The target is a winged helix DNA-binding domain-containing protein from Actinomycetes.

Target sequence: MVDEQVRADRVSEQHPTTGLDDVVHQRHRLGILTIAAEAERVEFGYLRSTLDLTAGNLSRHITVLEESGLVQVDKGYDGRRPKTWVRITGVGRTALTNEMAALRALLTRHEESPAG

Starting minibinder sequence: GKSLEELKEEFKELSKRADELLERMPAAGIKVETYQFNLYMMLLDILYALKARDKEAVERIISSFKSRARRMEKEIKAAS

Structure prediction before any mutation:
């Protein structure tokens, strides 16, 4: 029942969302990349509390980012306490920059739309 | 209360204000990554709430945005 004709008529120009990266375009993964980009490396517990995520949810997002090459994960110890560190890669910095540009373009398009 | 139309206009103004603030921060020696993320996420949240016609959420997020923007303006002035 979906009208393919309407979609084709109204979206003849490339929509800004075509520049969004599915791996990066997720609120929590964006947060991870942003914090890691500012601090160069971040500890798992800091990310968990700052982003208000469960350990399982955060771990899943970090795994997706690591498998895509956007972060590196280093495991070690602080005394007898295990520590996990997350570090943004050069590919990750580029992906974050591209995502922010795409978000700006999306927001600009809505600024220019007539009220109504 | 404000209409959804009025809130859509306010969204457009806030989006432009975000760009203006972020453009000024590097000249003041302030790193923009976290500020850009927070402002853009708030703007996206406003946009999604507008599409859902959730006026209460829109108004709440706009208020939070304005508070953060004022703090950013103070930080830029202090660094100048």
């Amino acid at each position: 029942m979906v009208d393919e004709q309407v979609r084709a008529d109204r979206v003849s120009e490339q929509h800004p969302t075509t520049g969004l990266d599915d791996v990066v375009h997720q609120r929590h993964r964006l947060g991870i990349l942003t914090i890691a980009a500012e601090a160069e490396r971040v500890e798992f517990g800091y990310l968990r509390s700052t982003l208000d995520l469960t350990a399982g949810n955060l771990s899943r997002h970090i795994t997706v980012l690591e498998e895509s090459g956007l972060v590196q994960v280093d495991k070690g110890y602080d005394g007898r306490r295990p520590k996990t560190w997350v570090r943004i890669t050069g590919v990750g910095r580029t992906a974050l920059t591209n995502e922010m540009a795409a978000l700006r373009a999306l927001l600009t398009r809505h600024e220019e739309s007539p009220a109504g | 209360g404000k209409s959804l139309e009025e809130l859509k206009e306010e969204f457009k103004e806030l989006s432009k204000r975000a760009d203006e603030l972020l453009e000024r921060m590097p000249a003041a020696g302030i790193k923009v990554e976290t500020y850009q993320f927070n402002l853009y996420m708030m703007l996206l949240d406003i946009l999604y709430a507008l599409k859902a016609r959730d006026k209460e959420a829109v108004e709440r997020i706009i208020s939070s945005f304005k508070s953060r923007a004022r703090r950013m303006e103070k930080e830029i002035k202090a660094a100048s």

All structures and mutational effects described here come from computation, and none has been measured in the laboratory.

## Variant 1: E33W

E33W, in the binder's second helix, is predicted to boost binding greatly. The original glutamate only grazes target T34. The tryptophan lies against target T34, A37, E38, L96, T97 and M100, and a backbone hydrogen bond links it to E38. Its broad ring spans two target helices, and the nonpolar surface it buries probably outweighs the contacts lost between binder E5 and target A115 and between binder F37 and target M100. This variant becomes the incumbent, the best design so far and the base for further mutations.

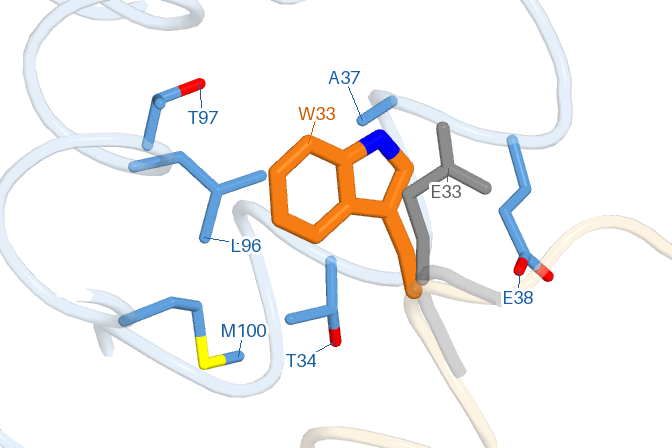
E33W, with the old side chain in gray, the new one in orange, and target T34, A37, E38, L96, T97 and M100 in blue. Only one of the repeated predictions is pictured each time, with dashes for its possible hydrogen bonds; only those that persist from model to model count as bonds in the text.

## Variant 2: K31S/W33V/L43V

K31S/W33V/L43V is predicted to be highly damaging. In the incumbent, loop residue K31 hydrogen-bonds to the backbone of target E38, W33 covers its broad patch, and L43 rests on target L107. The variant cannot be placed reliably on the target, so its contacts are unknown. Every replacement is smaller, which suggests lost packing, but no single mutation can be blamed.

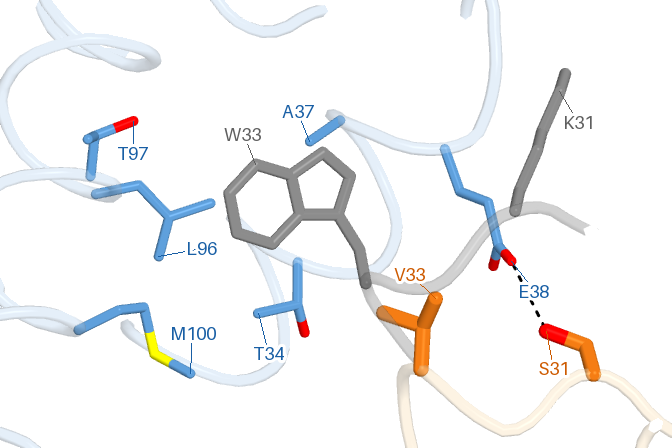
W33V and K31S, shown with target T34, A37, E38, L96, T97 and M100.

## Variant 3: K12M/Q36G/L44Q

K12M/Q36G/L44Q is expected to hurt badly. Binder K12, Q36 and L44 originally touch target E111, M100 and L107, respectively, and no dependable complex emerges once they are replaced. Glycine may loosen the second helix, and glutamine brings a polar group to a leucine contact, but both explanations are conjecture.

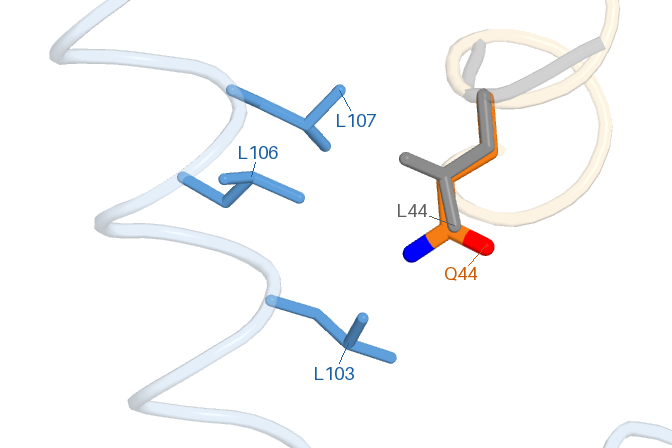
L44Q near target L103, L106 and L107, with the variant superimposed on the incumbent's pose.

## Variant 4: K8R/R68N

K8R/R68N is predicted to be neutral. Position 8 in the binder's first helix and position 68 in its third make no lasting target contact before or after mutation, which fits the result. A backbone hydrogen bond appears between binder V32 and target E38 without evident benefit, and the incumbent stays.

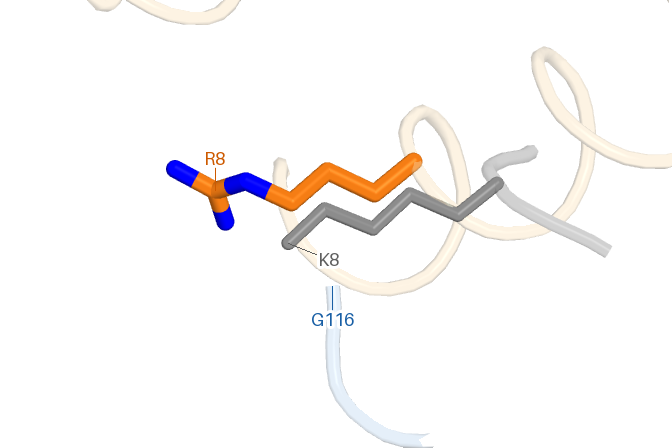
K8R, shown with target G116.

## Variant 5: F11M/Q36I/K51R

For F11M/Q36I/K51R, the result is a large predicted loss. The incumbent's F11 sits against target L107 and H110, its Q36 meets target M100, and its K51 just reaches target H110. The variant has no trustworthy bound model. Trading a flat, rigid ring for flexible methionine may contribute, although the other mutations could matter as much.

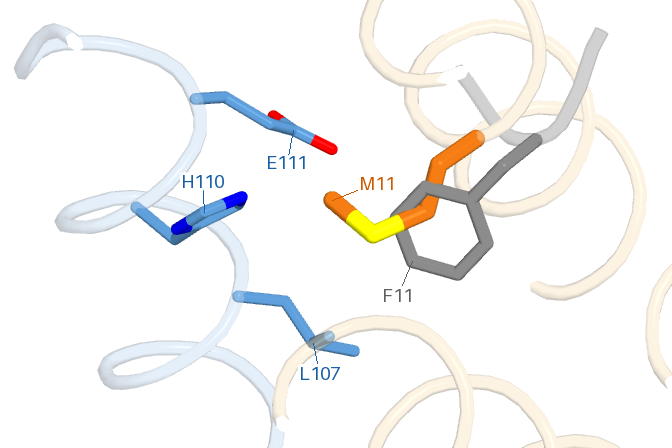
F11M, shown with target L107, H110 and E111.

## Variant 6: T34V/F37Y/K51E

T34V/F37Y/K51E is predicted to be strongly advantageous. At binder position 34, valine gives up threonine's side-chain hydrogen bond to target E38, keeps the backbone one, and nestles against target T34, I35 and E38. Binder Y37 retains the ring contacts with target L30, G31 and T34, and now also touches R27 and hydrogen-bonds to its backbone. Binder E51 lacks the lysine's faint contact with target H110.

Elsewhere, binder V32 gains a backbone hydrogen bond to target E38, while binder L44 eases away from target L107. Closer nonpolar packing and a well-placed hydroxyl plausibly explain the gain, though their shares cannot be separated. All three mutations pass into the new incumbent.

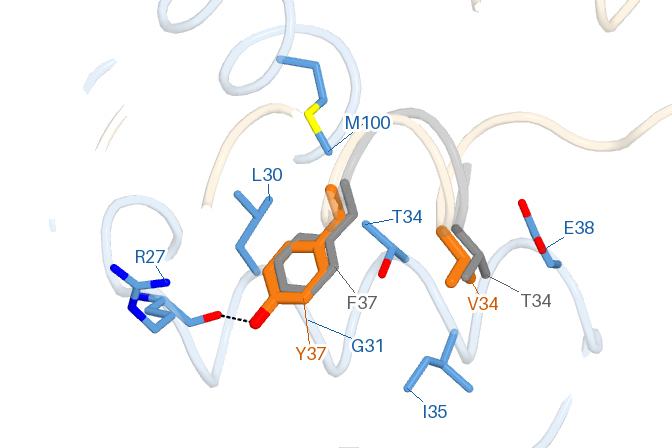
F37Y and T34V among target R27, L30, G31, T34, I35, E38 and M100.

## Variant 7: F11I/K31H

F11I/K31H is predicted to diminish binding sharply. Isoleucine fails to maintain the phenylalanine's contacts with target L107 and H110. Histidine still touches target E38 but lacks the lysine's hydrogen bond to its backbone. Binder V32 also loses its bond to E38, and binder Y40 parts from target M100, so the interface seems to loosen at both ends.

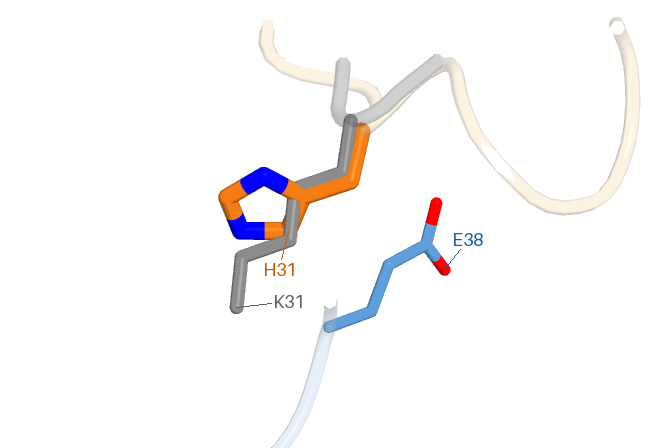
K31H beside target E38.

## Variant 8: L44R/D45A

L44R/D45A is predicted to be severely deleterious. In the incumbent, L44 lies at the edge of contact with target L103, L106 and L107, and D45 forms a salt bridge with target R27. How the variant would dock is uncertain. Placing a charge beside the leucines and removing the charge that complements R27 are both plausible costs.

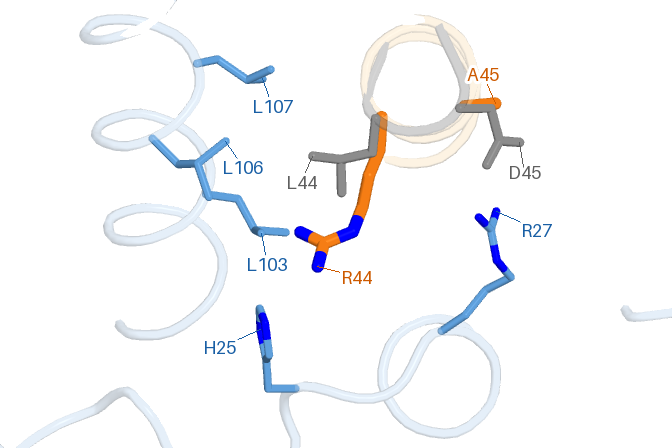
L44R and D45A near target H25, R27, L103, L106 and L107, with the variant overlaid on the incumbent's pose.

## Variant 9: S15L/V32K/Y40V

S15L/V32K/Y40V is expected to hurt. Binder position 15 exchanges a hydrogen bond to target E111 for packing against target R104, and binder K32 makes a salt bridge with target E38 in place of a backbone hydrogen bond. Where binder Y40 covers target M100, L103, R104 and L107, valine reaches only L30 and M100. The new salt bridge apparently cannot offset the losses, but the binder also sits differently, which blurs any residue-by-residue reading.

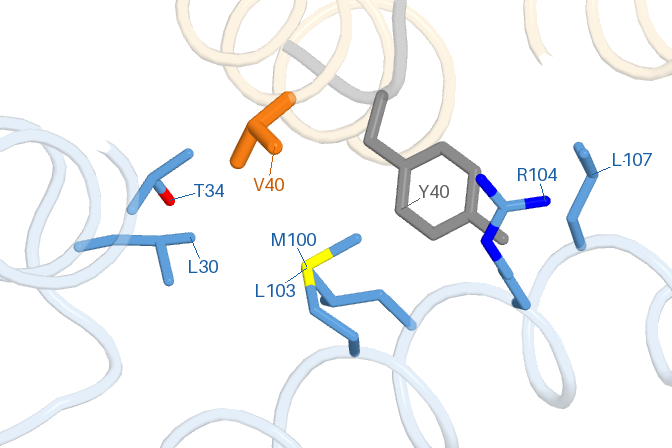
Y40V, shown with target L30, T34, M100, L103, R104 and L107.

## Variant 10: F11Y/P26R

F11Y/P26R is predicted to be tolerated, with no clear gain. Tyrosine trades the phenylalanine's packing against target L107 and H110 for a hydrogen bond to the L107 backbone and contact with E111. Binder position 26 stays out of steady contact.

Binder E5 and L44 pick up target A115 and L107, respectively, binder S15 hydrogen-bonds to target R104, and binder D19 no longer sits close to the like charge of target E111. The changes appear to cancel, and neither mutation is kept.

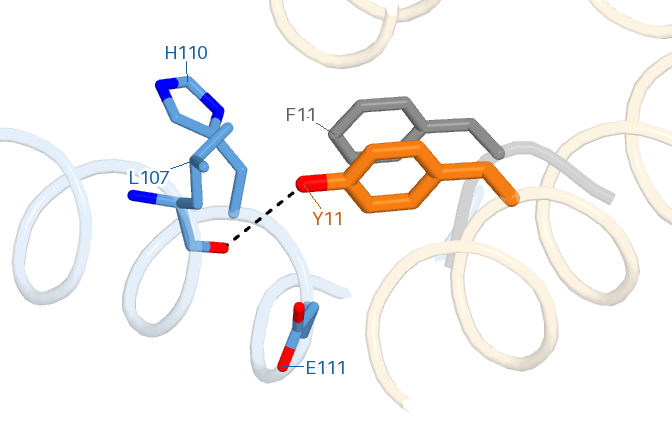
F11Y beside target L107, H110 and E111.

## Variant 11: V34L/L44H

V34L/L44H brings a large predicted loss. Leucine preserves the contact with target T34 and the backbone hydrogen bond to target E38, but loses valine's packing against I35 and E38. The site may therefore prefer a compact side chain that branches near the backbone. Histidine at binder position 44 only skims target R27 and L107, and its polarity may add to the cost.

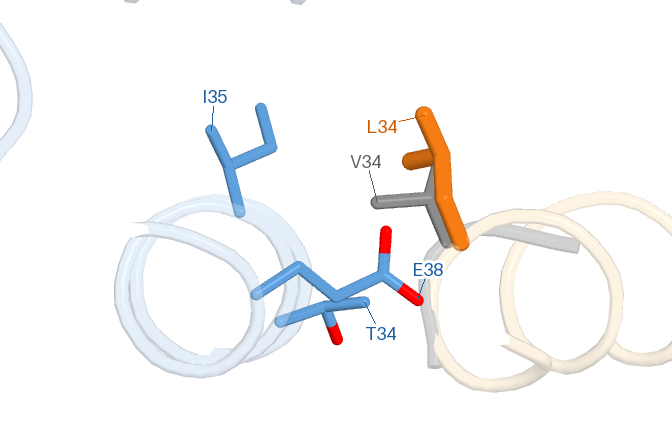
V34L beside target T34, I35 and E38.

## Variant 12: A28L/L47I

A28L/L47I is predicted to be beneficial. The direct contacts do not explain why: binder position 28 has no persistent target partner, and I47 rests on target H110 as L47 does. A subtle resettling may be responsible, since binder F11 gains contact with target E111, binder S15 hydrogen-bonds to target R104, and binder L44 meets target L106. The backbone bond between binder V32 and target E38 is lost. This variant takes over as the incumbent.

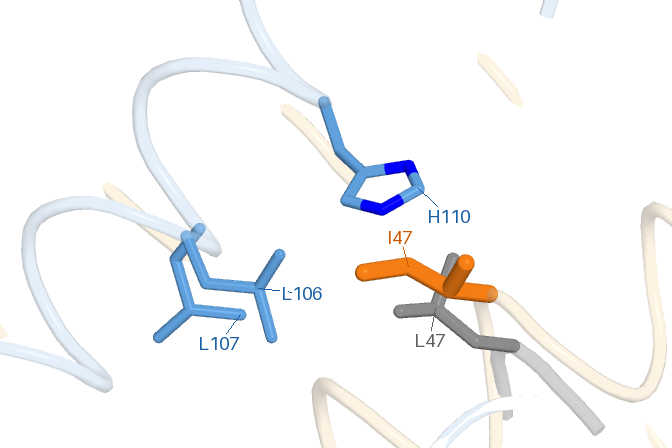
L47I, shown with target L106, L107 and H110.

## Variant 13: K31Y/L44S

K31Y/L44S is predicted to be very damaging. Tyrosine touches target E38 without reproducing the lysine's hydrogen bond, and E38 also loses its packing with binder W33 and its backbone bond with binder V34. Serine scarcely reaches target L106 and L107, where leucine fits closely. Binder I47 gains contact with L107, but this seems too little to make up for the two weakened regions.

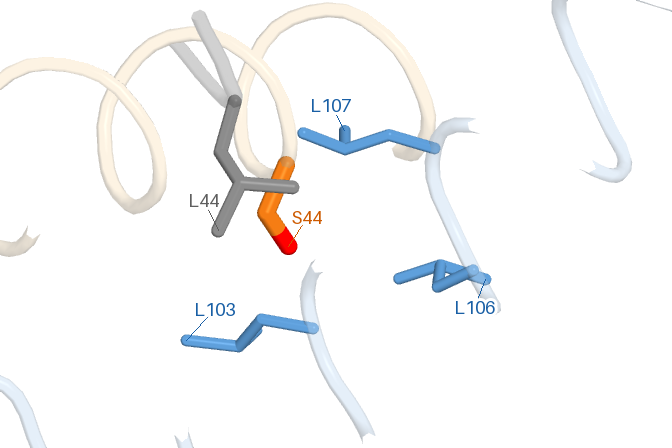
L44S opposite target L103, L106 and L107.

## Variant 14: K12R

K12R is expected to make little difference. Arginine keeps the lysine's contact with target E111 and adds hydrogen bonds to the backbone of E111 and S113. Binder K8 also bonds to target H110 and S113, and binder E5 touches target A115. These additions lie near the target's C-terminus, where mobility and competition from water may limit their value. The incumbent retains K12.

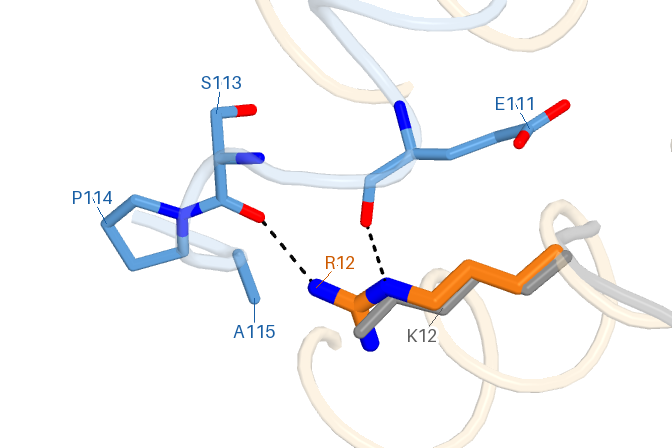
K12R alongside target E111, S113, P114 and A115.

## Variant 15: F11Y

F11Y, now made alone, is predicted to diminish binding. Phenylalanine contacts target L107, H110 and E111, whereas tyrosine engages only E111, through packing and a hydrogen bond. That bond probably does not repay the lost ring contacts. The same mutation is part of a neutral pair in variant 10, where the tyrosine bonds differently, so its effect may depend on the surrounding design.

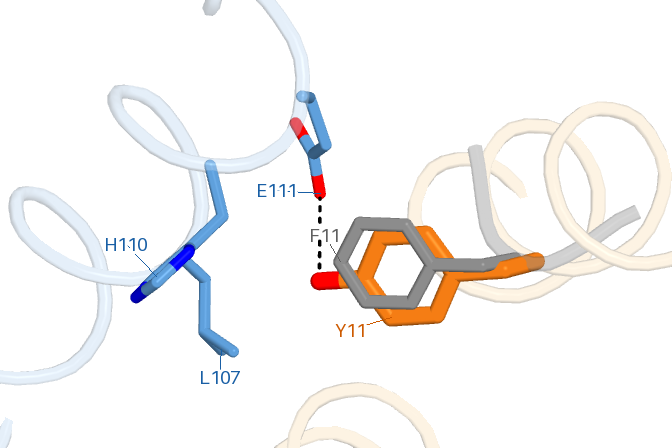
F11Y, shown with target L107, H110 and E111.

## Variant 16: F11W/Y37F

F11W/Y37F is predicted to be strongly deleterious. The incumbent's Y37 lies on target L30, G31 and T34 and hydrogen-bonds to the backbone of R27, a bond that a phenylalanine side chain cannot make. Tryptophan may be too bulky for the place binder F11 occupies beside target L107, H110 and E111. With no reliable complex for the variant, both ideas remain tentative.

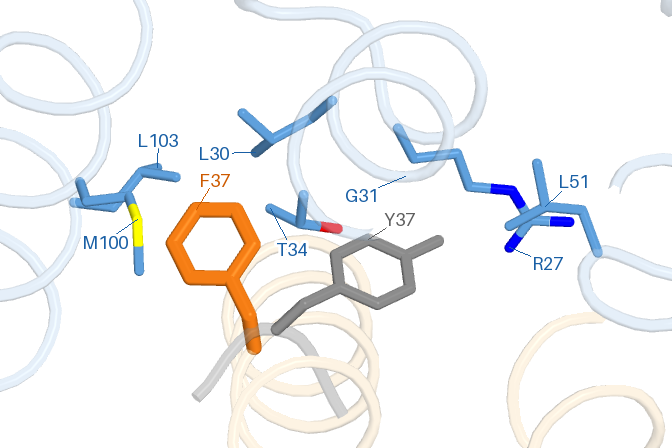
Y37F, shown with target R27, L30, G31, T34, L51, M100 and L103.

## Variant 17: V34S

V34S gives a large predicted loss. Valine fits against target T34, I35 and E38 and makes a backbone hydrogen bond to E38, while serine holds no stable contact at all. Binder L44 also slips from target L106. Because the mutation stands alone, the effect traces to binder position 34, most likely to the removal of its nonpolar bulk.

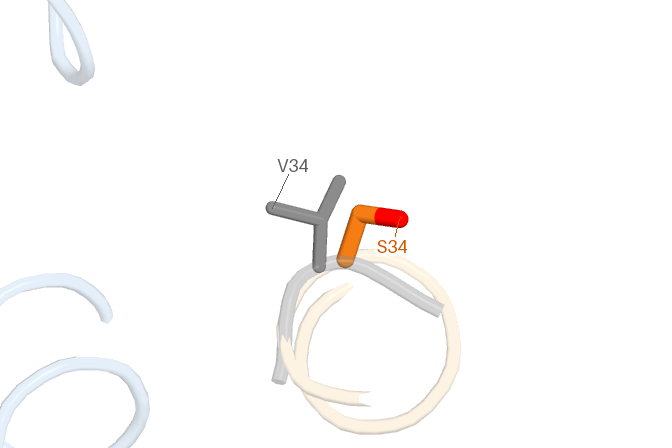
V34S, with the incumbent superimposed on the variant's pose and no target residue near enough to draw.

## What the target wants from a binder

The best design overall is variant 12, which carries A28L/E33W/T34V/F37Y/L47I/K51E. It represents a large predicted gain over the start, and its interface is modelled with confidence.

Final sequence: GKSLEELKEEFKELSKRADELLERMPALGIKVWVYQYNLYMMLLDIIYALEARDKEAVERIISSFKSRARRMEKEIKAAS

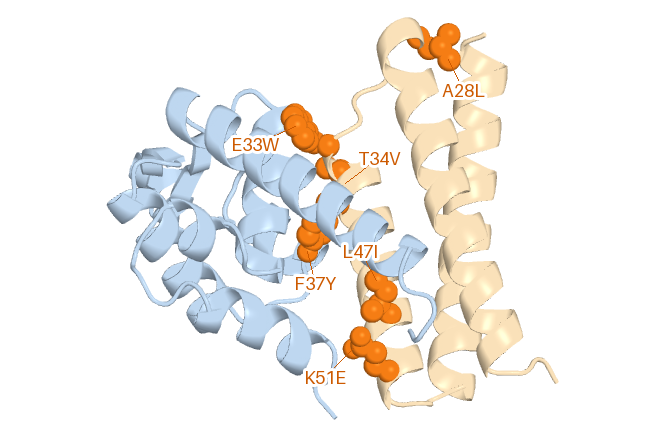
The final complex, with the target in pale blue, the binder in pale orange, and side chains that differ from the start as orange spheres.

The predictions favor a largely nonpolar face on the binder's second helix. The clearest evidence, from single mutations, supports a large aromatic at position 33, spanning target T34, A37, L96 and M100, and a compact valine at position 34, against target T34, I35 and E38. Further along, binder Y37 lays a ring over target L30 and G31, and binder Y40 covers target M100, L103, R104 and L107. The binder's aliphatic L43, L44 and I47 meet the stretch formed by target L106, L107 and H110. From the first helix, F11 joins this patch, and no tested replacement improves on it.

Polar contacts frame the core: binder K31 with the backbone of target E38, binder Y37 and D45 with target R27, binder S15 with target R104 and E111, and binder D19 with target R104. Their individual worth is untested.

The predictions disfavor serine at binder position 34. With less certainty, because the mutations come in groups, they also disfavor leucine there, small residues at 33 or 40, replacement of K31, and polar or charged residues at 44. Extra hydrogen bonds near the target's C-terminus bring no clear predicted gain, and are not expected to make up for lost packing.